Side-chain edits in a nanobody designed against an Ancylostoma ceylanicum receptor L-domain protein

The target is a receptor L-domain-containing protein from the hookworm Ancylostoma ceylanicum, and the sequence used may be just one of its domains. The binder is a 112-residue nanobody. Every structure and outcome here is computed, and none is measured.

Target sequence: MSCMLLTRTTTNTTIECAMPPHLDSNVDFGDCTHLYGPLLVRSDVSHVKLSGKTSEYIYTGCIRINNTKLVDLSFLEKFRDFTAMPNCQQYIAGNEELCVEDPSELREWFPGINIYDNMEPCGDHQCYGGAVTESYLEETAECTTRVGDLIITQWHGKPPNINILYKTKEIHGRLIIYHNQGLGDFDYFKNVEKIGKPSIRGGFAPLT

Starting binder sequence: EVQLVESGGGLVQAGGSLRLSCVASGITVEESALAWYRQPPGNERDWVATIVLGVIAYADSVKGRFTVSRDNAKNTLYLQMNSLEPEDTATYYCWDMQQDIWGQGTLVTVSS

Backbone model:
Amino acid sequence: MSCMLLTRTTTNTTIECAMPPHLDSNVDFGDCTHLYGPLLVRSDVSHVKLSGKTSEYIYTGCIRINNTKLVDLSFLEKFRDFTAMPNCQQYIAGNEELCVEDPSELREWFPGINIYDNMEPCGDHQCYGGAVTESYLEETAECTTRVGDLIITQWHGKPPNINILYKTKEIHGRLIIYHNQGLGDFDYFKNVEKIGKPSIRGGFAPLT
Amino acid sequence: EVQLVESGGGLVQAGGSLRLSCVASGITVEESALAWYRQPPGNERDWVATIVLGVIAYADSVKGRFTVSRDNAKNTLYLQMNSLEPEDTATYYCWDMQQDIWGQGTLVTVSS
Repeated sequence: MSCMLLTRTTTNTTIECAMPPHLDSNVDFGDCTHLYGPLLVRSDVSHVKLSGKTSEYIYTGCIRINNTKLVDLSFLEKFRDFTAMPNCQQYIAGNEELCVEDPSELREWFPGINIYDNMEPCGDHQCYGGAVTESYLEETAECTTRVGDLIITQWHGKPPNINILYKTKEIHGRLIIYHNQGLGDFDYFKNVEKIGKPSIRGGFAPLT
Repeated sequence: EVQLVESGGGLVQAGGSLRLSCVASGITVEESALAWYRQPPGNERDWVATIVLGVIAYADSVKGRFTVSRDNAKNTLYLQMNSLEPEDTATYYCWDMQQDIWGQGTLVTVSS
């Protein structure tokens, strides 16, 4: 089961809702099945978490994401059933913390979307691992690969800049979590594609 | 050039009603994503309502009291405000979400 979001209603009831003026970090669409309007994100948001009964929305609108603190776009997959509004000009631009590695999927979902002036290049940005603190995250904010062990310990609640971890695609070492308080909902490594030490042949072997 | 001009603000007693207008030029209100915002004195702008292609959403604080409508022939968006309360006192703005254009605002004062 992918998450606590359950199946759509048994009656297949259509519930039409207008998009909020801007998406915040936590957005609850309740029972909505159809969403209408431009998708904008508030400029200080680093990650959007969607909740509600619907796993994918039927979306009529425009993607207009600019000048935000977003570090990933995974929430957009819920809007891939897309119809453009009249006069829809779409862009994901000026998001200094956002690396769009492969825009082809976004262009397929949102035809005509312009993607520019984000974090470029989306190359491999390597940093050392270590203990994950607010200062460590600040110093490693551009990194997609973390070399060495990544250690989460002695937290009393999450660092305010924790969303930087969503940029992590690879951990060349162990992820070690112990002696923490206030972890709560912890999905910051959901974008990690590889973990462990790289092999000589360019693959990865699990660390245990 | 897109322009939005709000009107209809004024002084009203608590429990009263007022209708605001937003006259648009350079866009077609029927095809647009438009919103009403309000800015209470000394505070940030708060979302009031949105209309997109006939689909309307309201902020919880105004549901049941405020109604959005439009007159496509006059290219005008309306906000009907009923059961007004002193906390509804604000400058009300019309916003074109697609063009990122705001009107000048119209002041609504609700006296107790």

The site comprises strand residues of the target, including E16, C17, A18, Y36 and R64, and loop residues, including P21, H22, G37, P38, M85 and P86. The binder reaches it with all three CDRs and with framework residues Y37 and W47. Numbering is sequential along each chain and follows no antibody scheme. Each variant is compared with the parent, the best design up to that point.

1. The edits are E to M at position 31 and S to F at position 32, both in CDR1. The change seems to hurt predicted binding severely. In the parent, binder E31 rests on target P86, and binder S32 only grazes target M85. The variant cannot be placed reliably on the target, so its contacts are unknown. A phenyl ring may be too bulky in place of serine, but either edit could be responsible. The parent is kept.

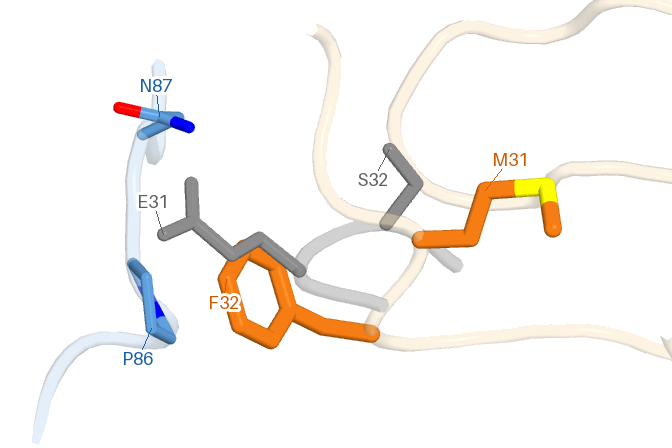
E to M at position 31 and S to F at position 32 near target P86 and N87, with old side chains in gray, new ones in orange and target residues in blue. Throughout, dashed lines are the polar contacts of just the one model drawn; a bond that most other predictions lack is treated as absent in the text.

2. CDR2 receives T to I at position 50 and V to E at position 52. The modelled complex is likely much looser than the parent's. Binder T50 lies at the fringe of target M19 and P21, while binder V52 sits against target Y36, G37 and M85. No dependable arrangement emerges for the variant. Burying a carboxylate on this largely nonpolar patch is plausibly costly, although the isoleucine may contribute. Neither edit is retained.

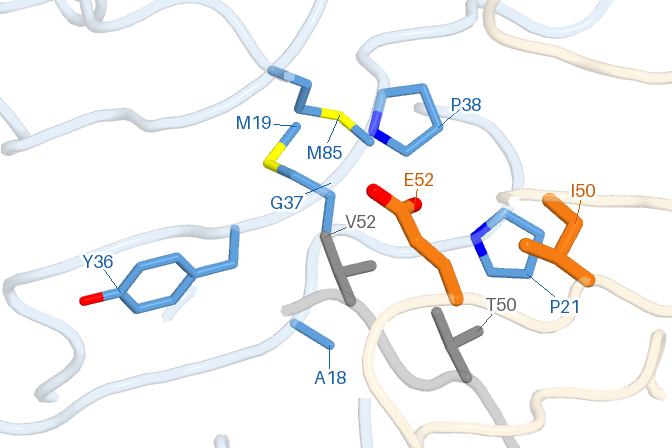
T to I at position 50 and V to E at position 52, with target A18, M19, P21, Y36, G37, P38 and M85.

3. This variant carries V to A at position 52 and A to V at position 57, both in CDR2. The pair leaves predicted affinity about as it is. Binder A52 still meets target Y36 but no longer packs against G37 or M85. Binder V57 settles onto target A18, which the alanine only brushed. The gain may offset the loss, or both may matter little. The parent stands.

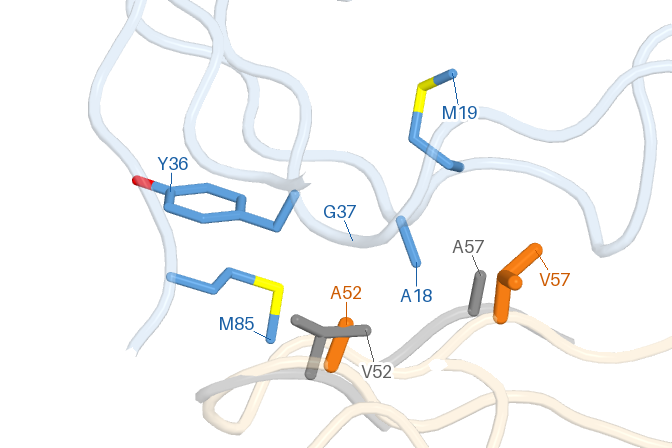
V to A at position 52 and A to V at position 57, with target A18, M19, Y36, G37 and M85.

4. The edits are V to L at position 55, in CDR2, and W to L at position 95, in CDR3. As far as predicted binding goes, they are roughly neutral. Binder L55 covers the same target stretch as the valine: E16, C17, A18 and Y36. Binder L95 makes no consistent contact, whereas the tryptophan lay against target H22, and binder E31 also loses its packing on target P86. Position 55 thus appears to accept a larger aliphatic group, and the H22 contact looks dispensable here. The parent is unchanged.

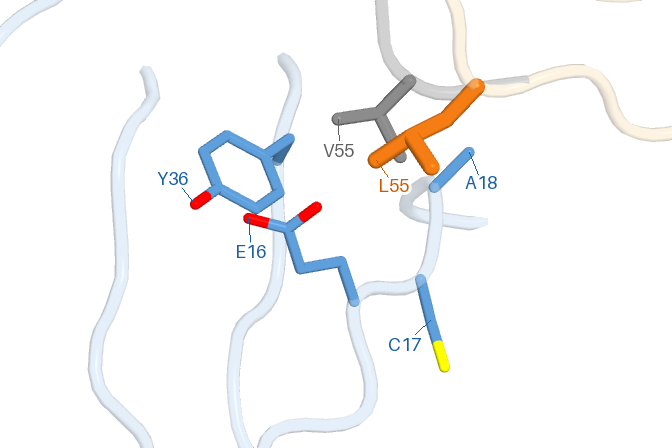
V to L at position 55, with target E16, C17, A18 and Y36.

5. I to M at position 56, in CDR2, is combined with M to F at position 97, in CDR3. Under these edits, predicted affinity moves upward. Binder position 56 only skims target A18 with either side chain. Binder M97 lay on target P21 and P38, whereas F97 lies on P38, L40 and R64. Binder Q98 meanwhile loses its packing against target M85. An aromatic ring suits proline, leucine and the aliphatic stem of arginine, so F97 is the likelier source of the gain, though it is not tested alone. This variant becomes the parent.

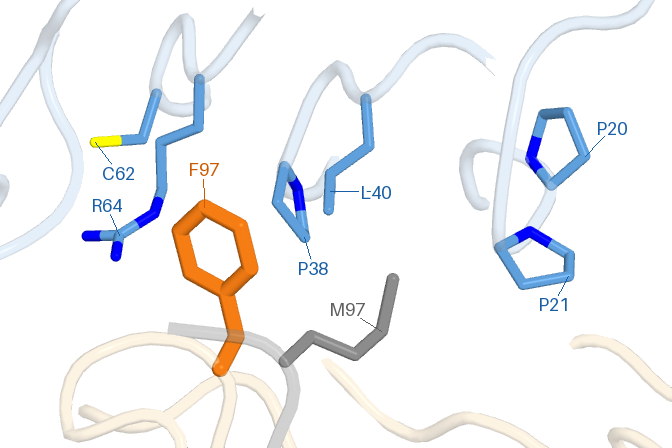
M to F at position 97, with target P20, P21, P38, L40, C62 and R64.

6. The edits are E to Q at position 31, in CDR1, and L to V at position 53, in CDR2. The change seems to hurt badly in the prediction. In the parent, binder E31 meets target P86, and binder L53 is only in glancing contact with target Y36, T60 and M85. The variant has no trustworthy placement. These modest contacts do not explain so large an effect from conservative edits. Both are discarded.

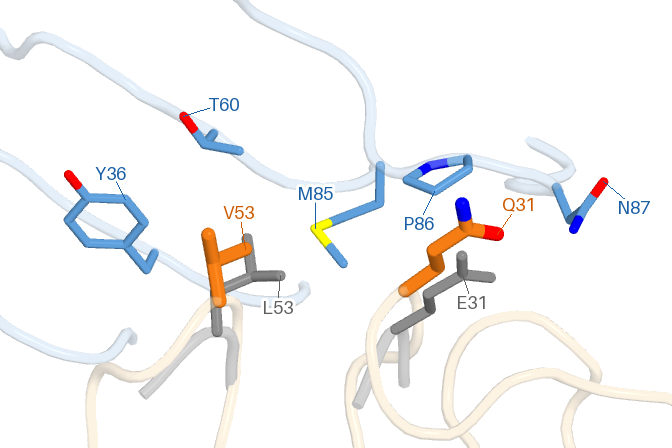
E to Q at position 31 and L to V at position 53, with target Y36, T60, M85, P86 and N87.

7. CDR3 receives F to L at position 97 and Q to L at position 98. The modelled complex is likely much tighter than the parent's. Binder L97 keeps target P38 but gives up L40 and R64. Binder Q98 was hydrogen-bonded to the backbone of target P86 and N87. L98 instead nestles against target P38, C62, R64 and M85, and forms a backbone hydrogen bond to R64. Binder W95 also regains packing on target H22. Since position 97 loses contact, the gain probably comes from leucine filling a mostly nonpolar patch at position 98. Both edits pass into the new parent.

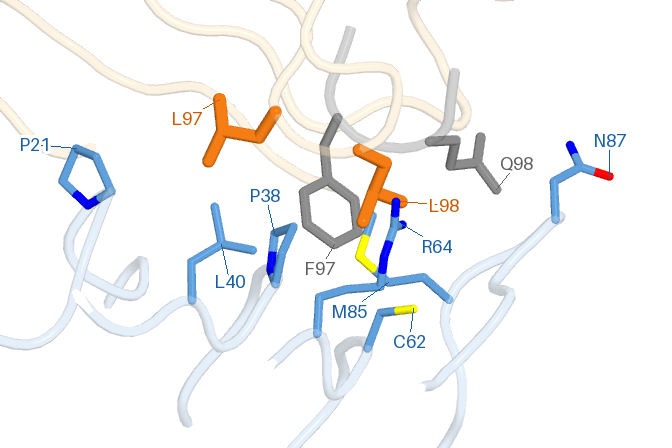
F to L at position 97 and Q to L at position 98, with target P21, P38, L40, C62, R64, M85 and N87.

8. This variant carries V to G at position 55, in CDR2, and W to N at position 95, in CDR3. The pair greatly weakens predicted affinity. Binder G55 scarcely reaches target E16, C17, A18 and Y36, which the valine covered, and binder N95 does not hold target H22. Other contacts appear without compensating: binder L53 meets target T60, while binder M56 forms a backbone-to-backbone hydrogen bond with target A18 and binder A57 packs against that residue. Because variant 4 tolerates losing the H22 contact, glycine is the stronger suspect, as it removes packing and may loosen the loop. The parent is kept.

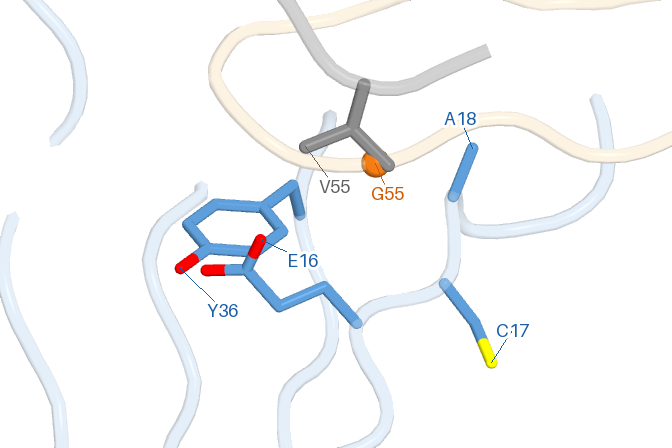
V to G at position 55, with target E16, C17, A18 and Y36.

9. The edits are L to I at position 53 and V to A at position 55, both in CDR2. For predicted binding, they are detrimental. Binder I53 keeps target Y36 and adds T60. Binder A55 retains target C17, A18 and Y36 but loses E16. Read with variants 4 and 8, this suggests that position 55 needs at least the bulk of valine, although a cost from I53 cannot be excluded. Neither edit is carried forward.

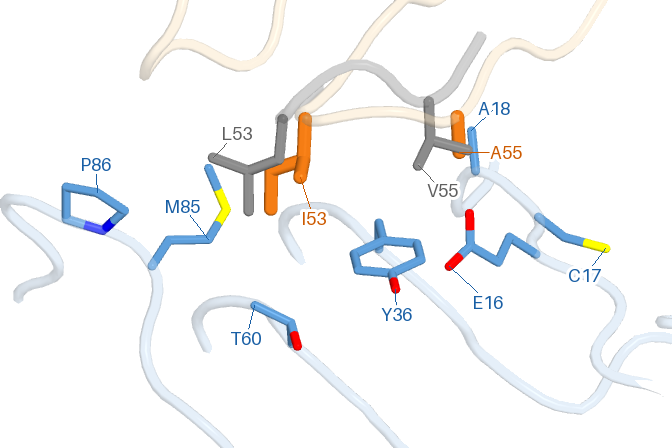
L to I at position 53 and V to A at position 55, with target E16, C17, A18, Y36, T60, M85 and P86.

10. CDR1 receives E to W at position 31 and S to N at position 32. Under these edits, predicted affinity moves downward. Binder W31 rests on target P86 as the glutamate did, and binder N32, like the serine, only grazes target M85. The larger side chains find no new partners, and the contacts leave the decline unexplained. The parent stands.

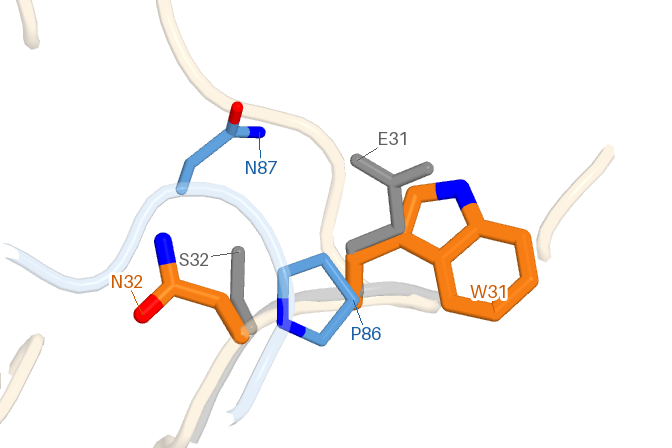
E to W at position 31 and S to N at position 32, with target P86 and N87.

11. The edits are A to I at position 33, in CDR1, and V to Y at position 52, in CDR2. The change seems to hurt predicted binding heavily. In the parent, binder A33 sits on target P38, and binder V52 fits against target A18, Y36, G37 and M85. The variant yields no reliable model of the complex. Both edits add bulk where the chains already meet, so crowding is a reasonable inference, from either or both. The parent is unchanged.

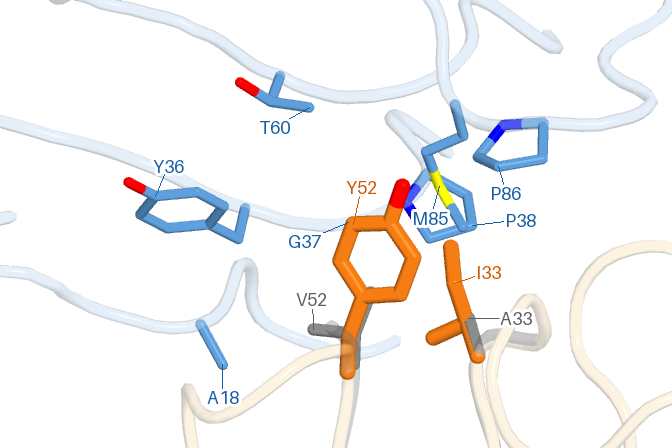
A to I at position 33 and V to Y at position 52, with the variant overlaid on the parent's pose beside target A18, Y36, G37, P38, T60, M85 and P86.

12. E to T at position 31, in CDR1, is combined with L to F at position 97, in CDR3. The modelled complex is likely tighter than the parent's. Binder T31 keeps the contact with target P86. Binder F97 spans target P21 and P38, where the leucine reached only P38. Aromatic rings pack well against proline, and the result agrees with variant 5, but the threonine may share the credit. This variant becomes the parent.

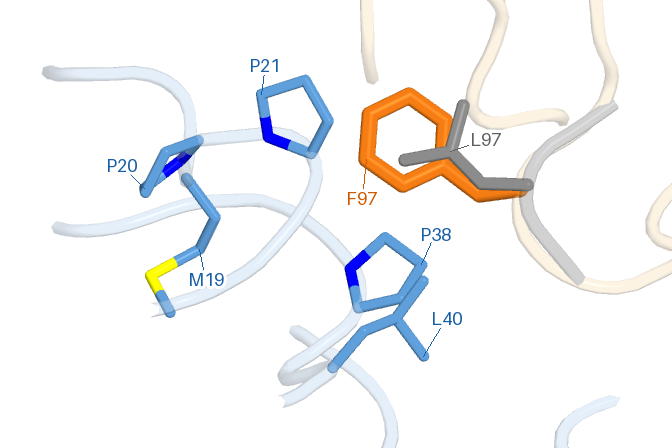
L to F at position 97, with target M19, P20, P21, P38 and L40.

13. This variant carries V to I at position 52, in CDR2, and F to Y at position 97, in CDR3. The pair leaves predicted affinity essentially as it is. Binder I52 keeps target Y36 and G37 but loses A18 and M85. Binder Y97 adds packing on target P20 and L40 to that on P21 and P38, and hydrogen-bonds to the backbone of target M19. The loss at position 52, or the cost of stripping water from the hydroxyl, may cancel these additions. The parent is kept.

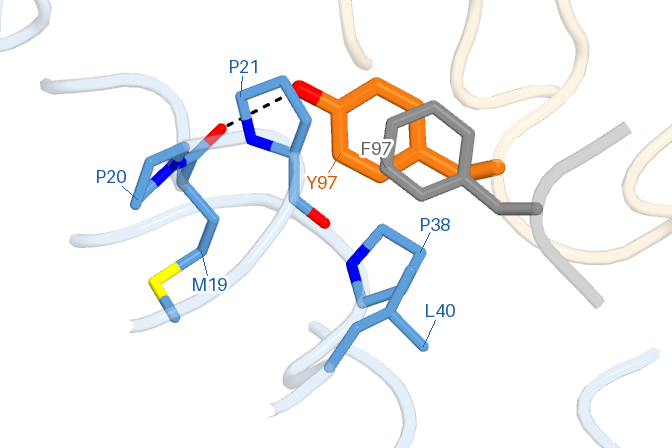
F to Y at position 97, with target M19, P20, P21, P38 and L40.

14. CDR1 receives T to V at position 31 and A to I at position 33. For predicted binding, the combination is strongly detrimental. Binder V31 only brushes target M85 and P86, while binder I33 extends from target P38 to G37 and M85. Binder L53 gains target M85, and binder F97 gains target C62 and a backbone hydrogen bond to R64. However, binder Y37, V52 and W95 lose their packing on target P21, A18 and H22, respectively. Isoleucine at position 33, also present in variant 11, may wedge the binder out of its fit. Both edits are discarded.

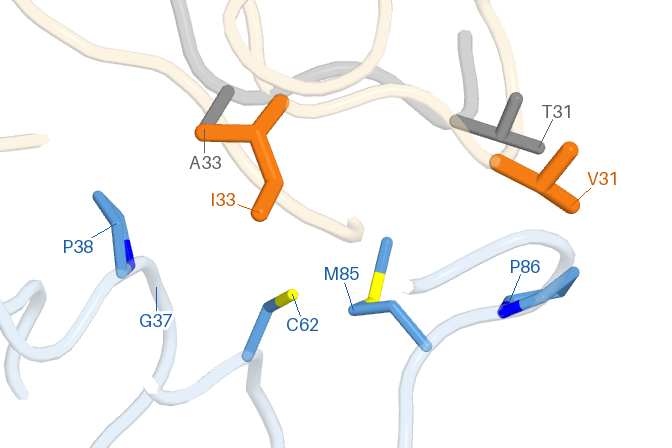
T to V at position 31 and A to I at position 33, with target G37, P38, C62, M85 and P86.

15. The edits are T to F at position 50, in CDR2, and F to A at position 97, in CDR3. Under them, predicted affinity moves sharply downward. The binder adopts a different pose, in which binder F50 lies on target Y36 and G37, whereas the threonine skimmed A18 and P21. Binder A97 keeps target P38 but loses P21. Added bulk at position 50, loss of the ring at position 97, or both may drive the shift. The parent stands.

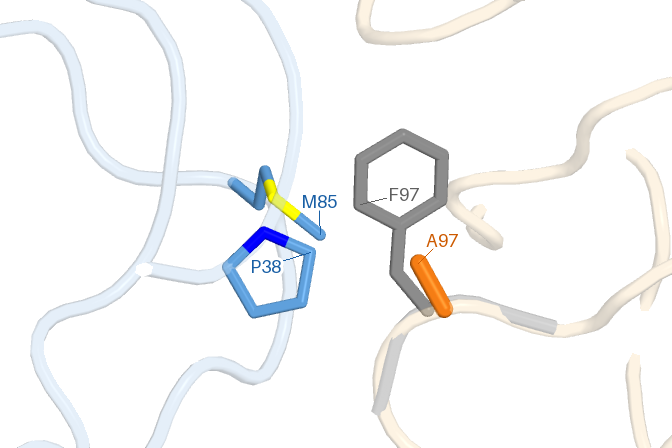
F to A at position 97, with the parent overlaid on the variant's pose beside target P38 and M85.

The best design overall is variant 12. It differs from the start by E to T at position 31, I to M at position 56, M to F at position 97 and Q to L at position 98. It is predicted to bind far better than the start, and its interface is modelled with confidence.

Final binder sequence: EVQLVESGGGLVQAGGSLRLSCVASGITVETSALAWYRQPPGNERDWVATIVLGVMAYADSVKGRFTVSRDNAKNTLYLQMNSLEPEDTATYYCWDFLQDIWGQGTLVTVSS

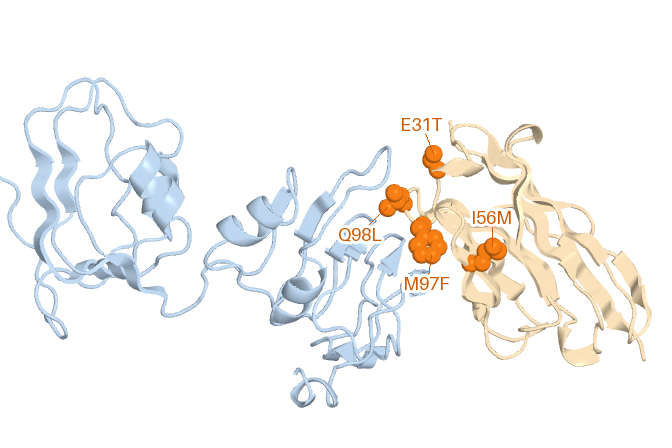
The final complex, with the target in pale blue, the binder in pale orange and the side chains that differ from the start as orange spheres.

The predictions favor mainly nonpolar side chains of well-matched size, though each positional preference is inferred from paired edits. In CDR3, they favor leucine at position 98, against target P38, C62 and R64, and an aromatic ring at position 97, across target P21 and P38. In CDR2, they favor valine or leucine at position 55, over target E16 to A18 and Y36, and a small or medium aliphatic residue at position 52, beside target Y36 and G37. In CDR1, alanine at position 33 suits target P38, and threonine at position 31 is compatible with target P86. The best design also keeps binder L53 on target Y36 and the framework aromatics Y37 and W47 on target P21, while binder W95 on target H22 appears replaceable by leucine. The predictions argue against added bulk at binder positions 32, 33 and 50, glutamate or tyrosine at position 52, glycine or alanine at position 55, and alanine at position 97.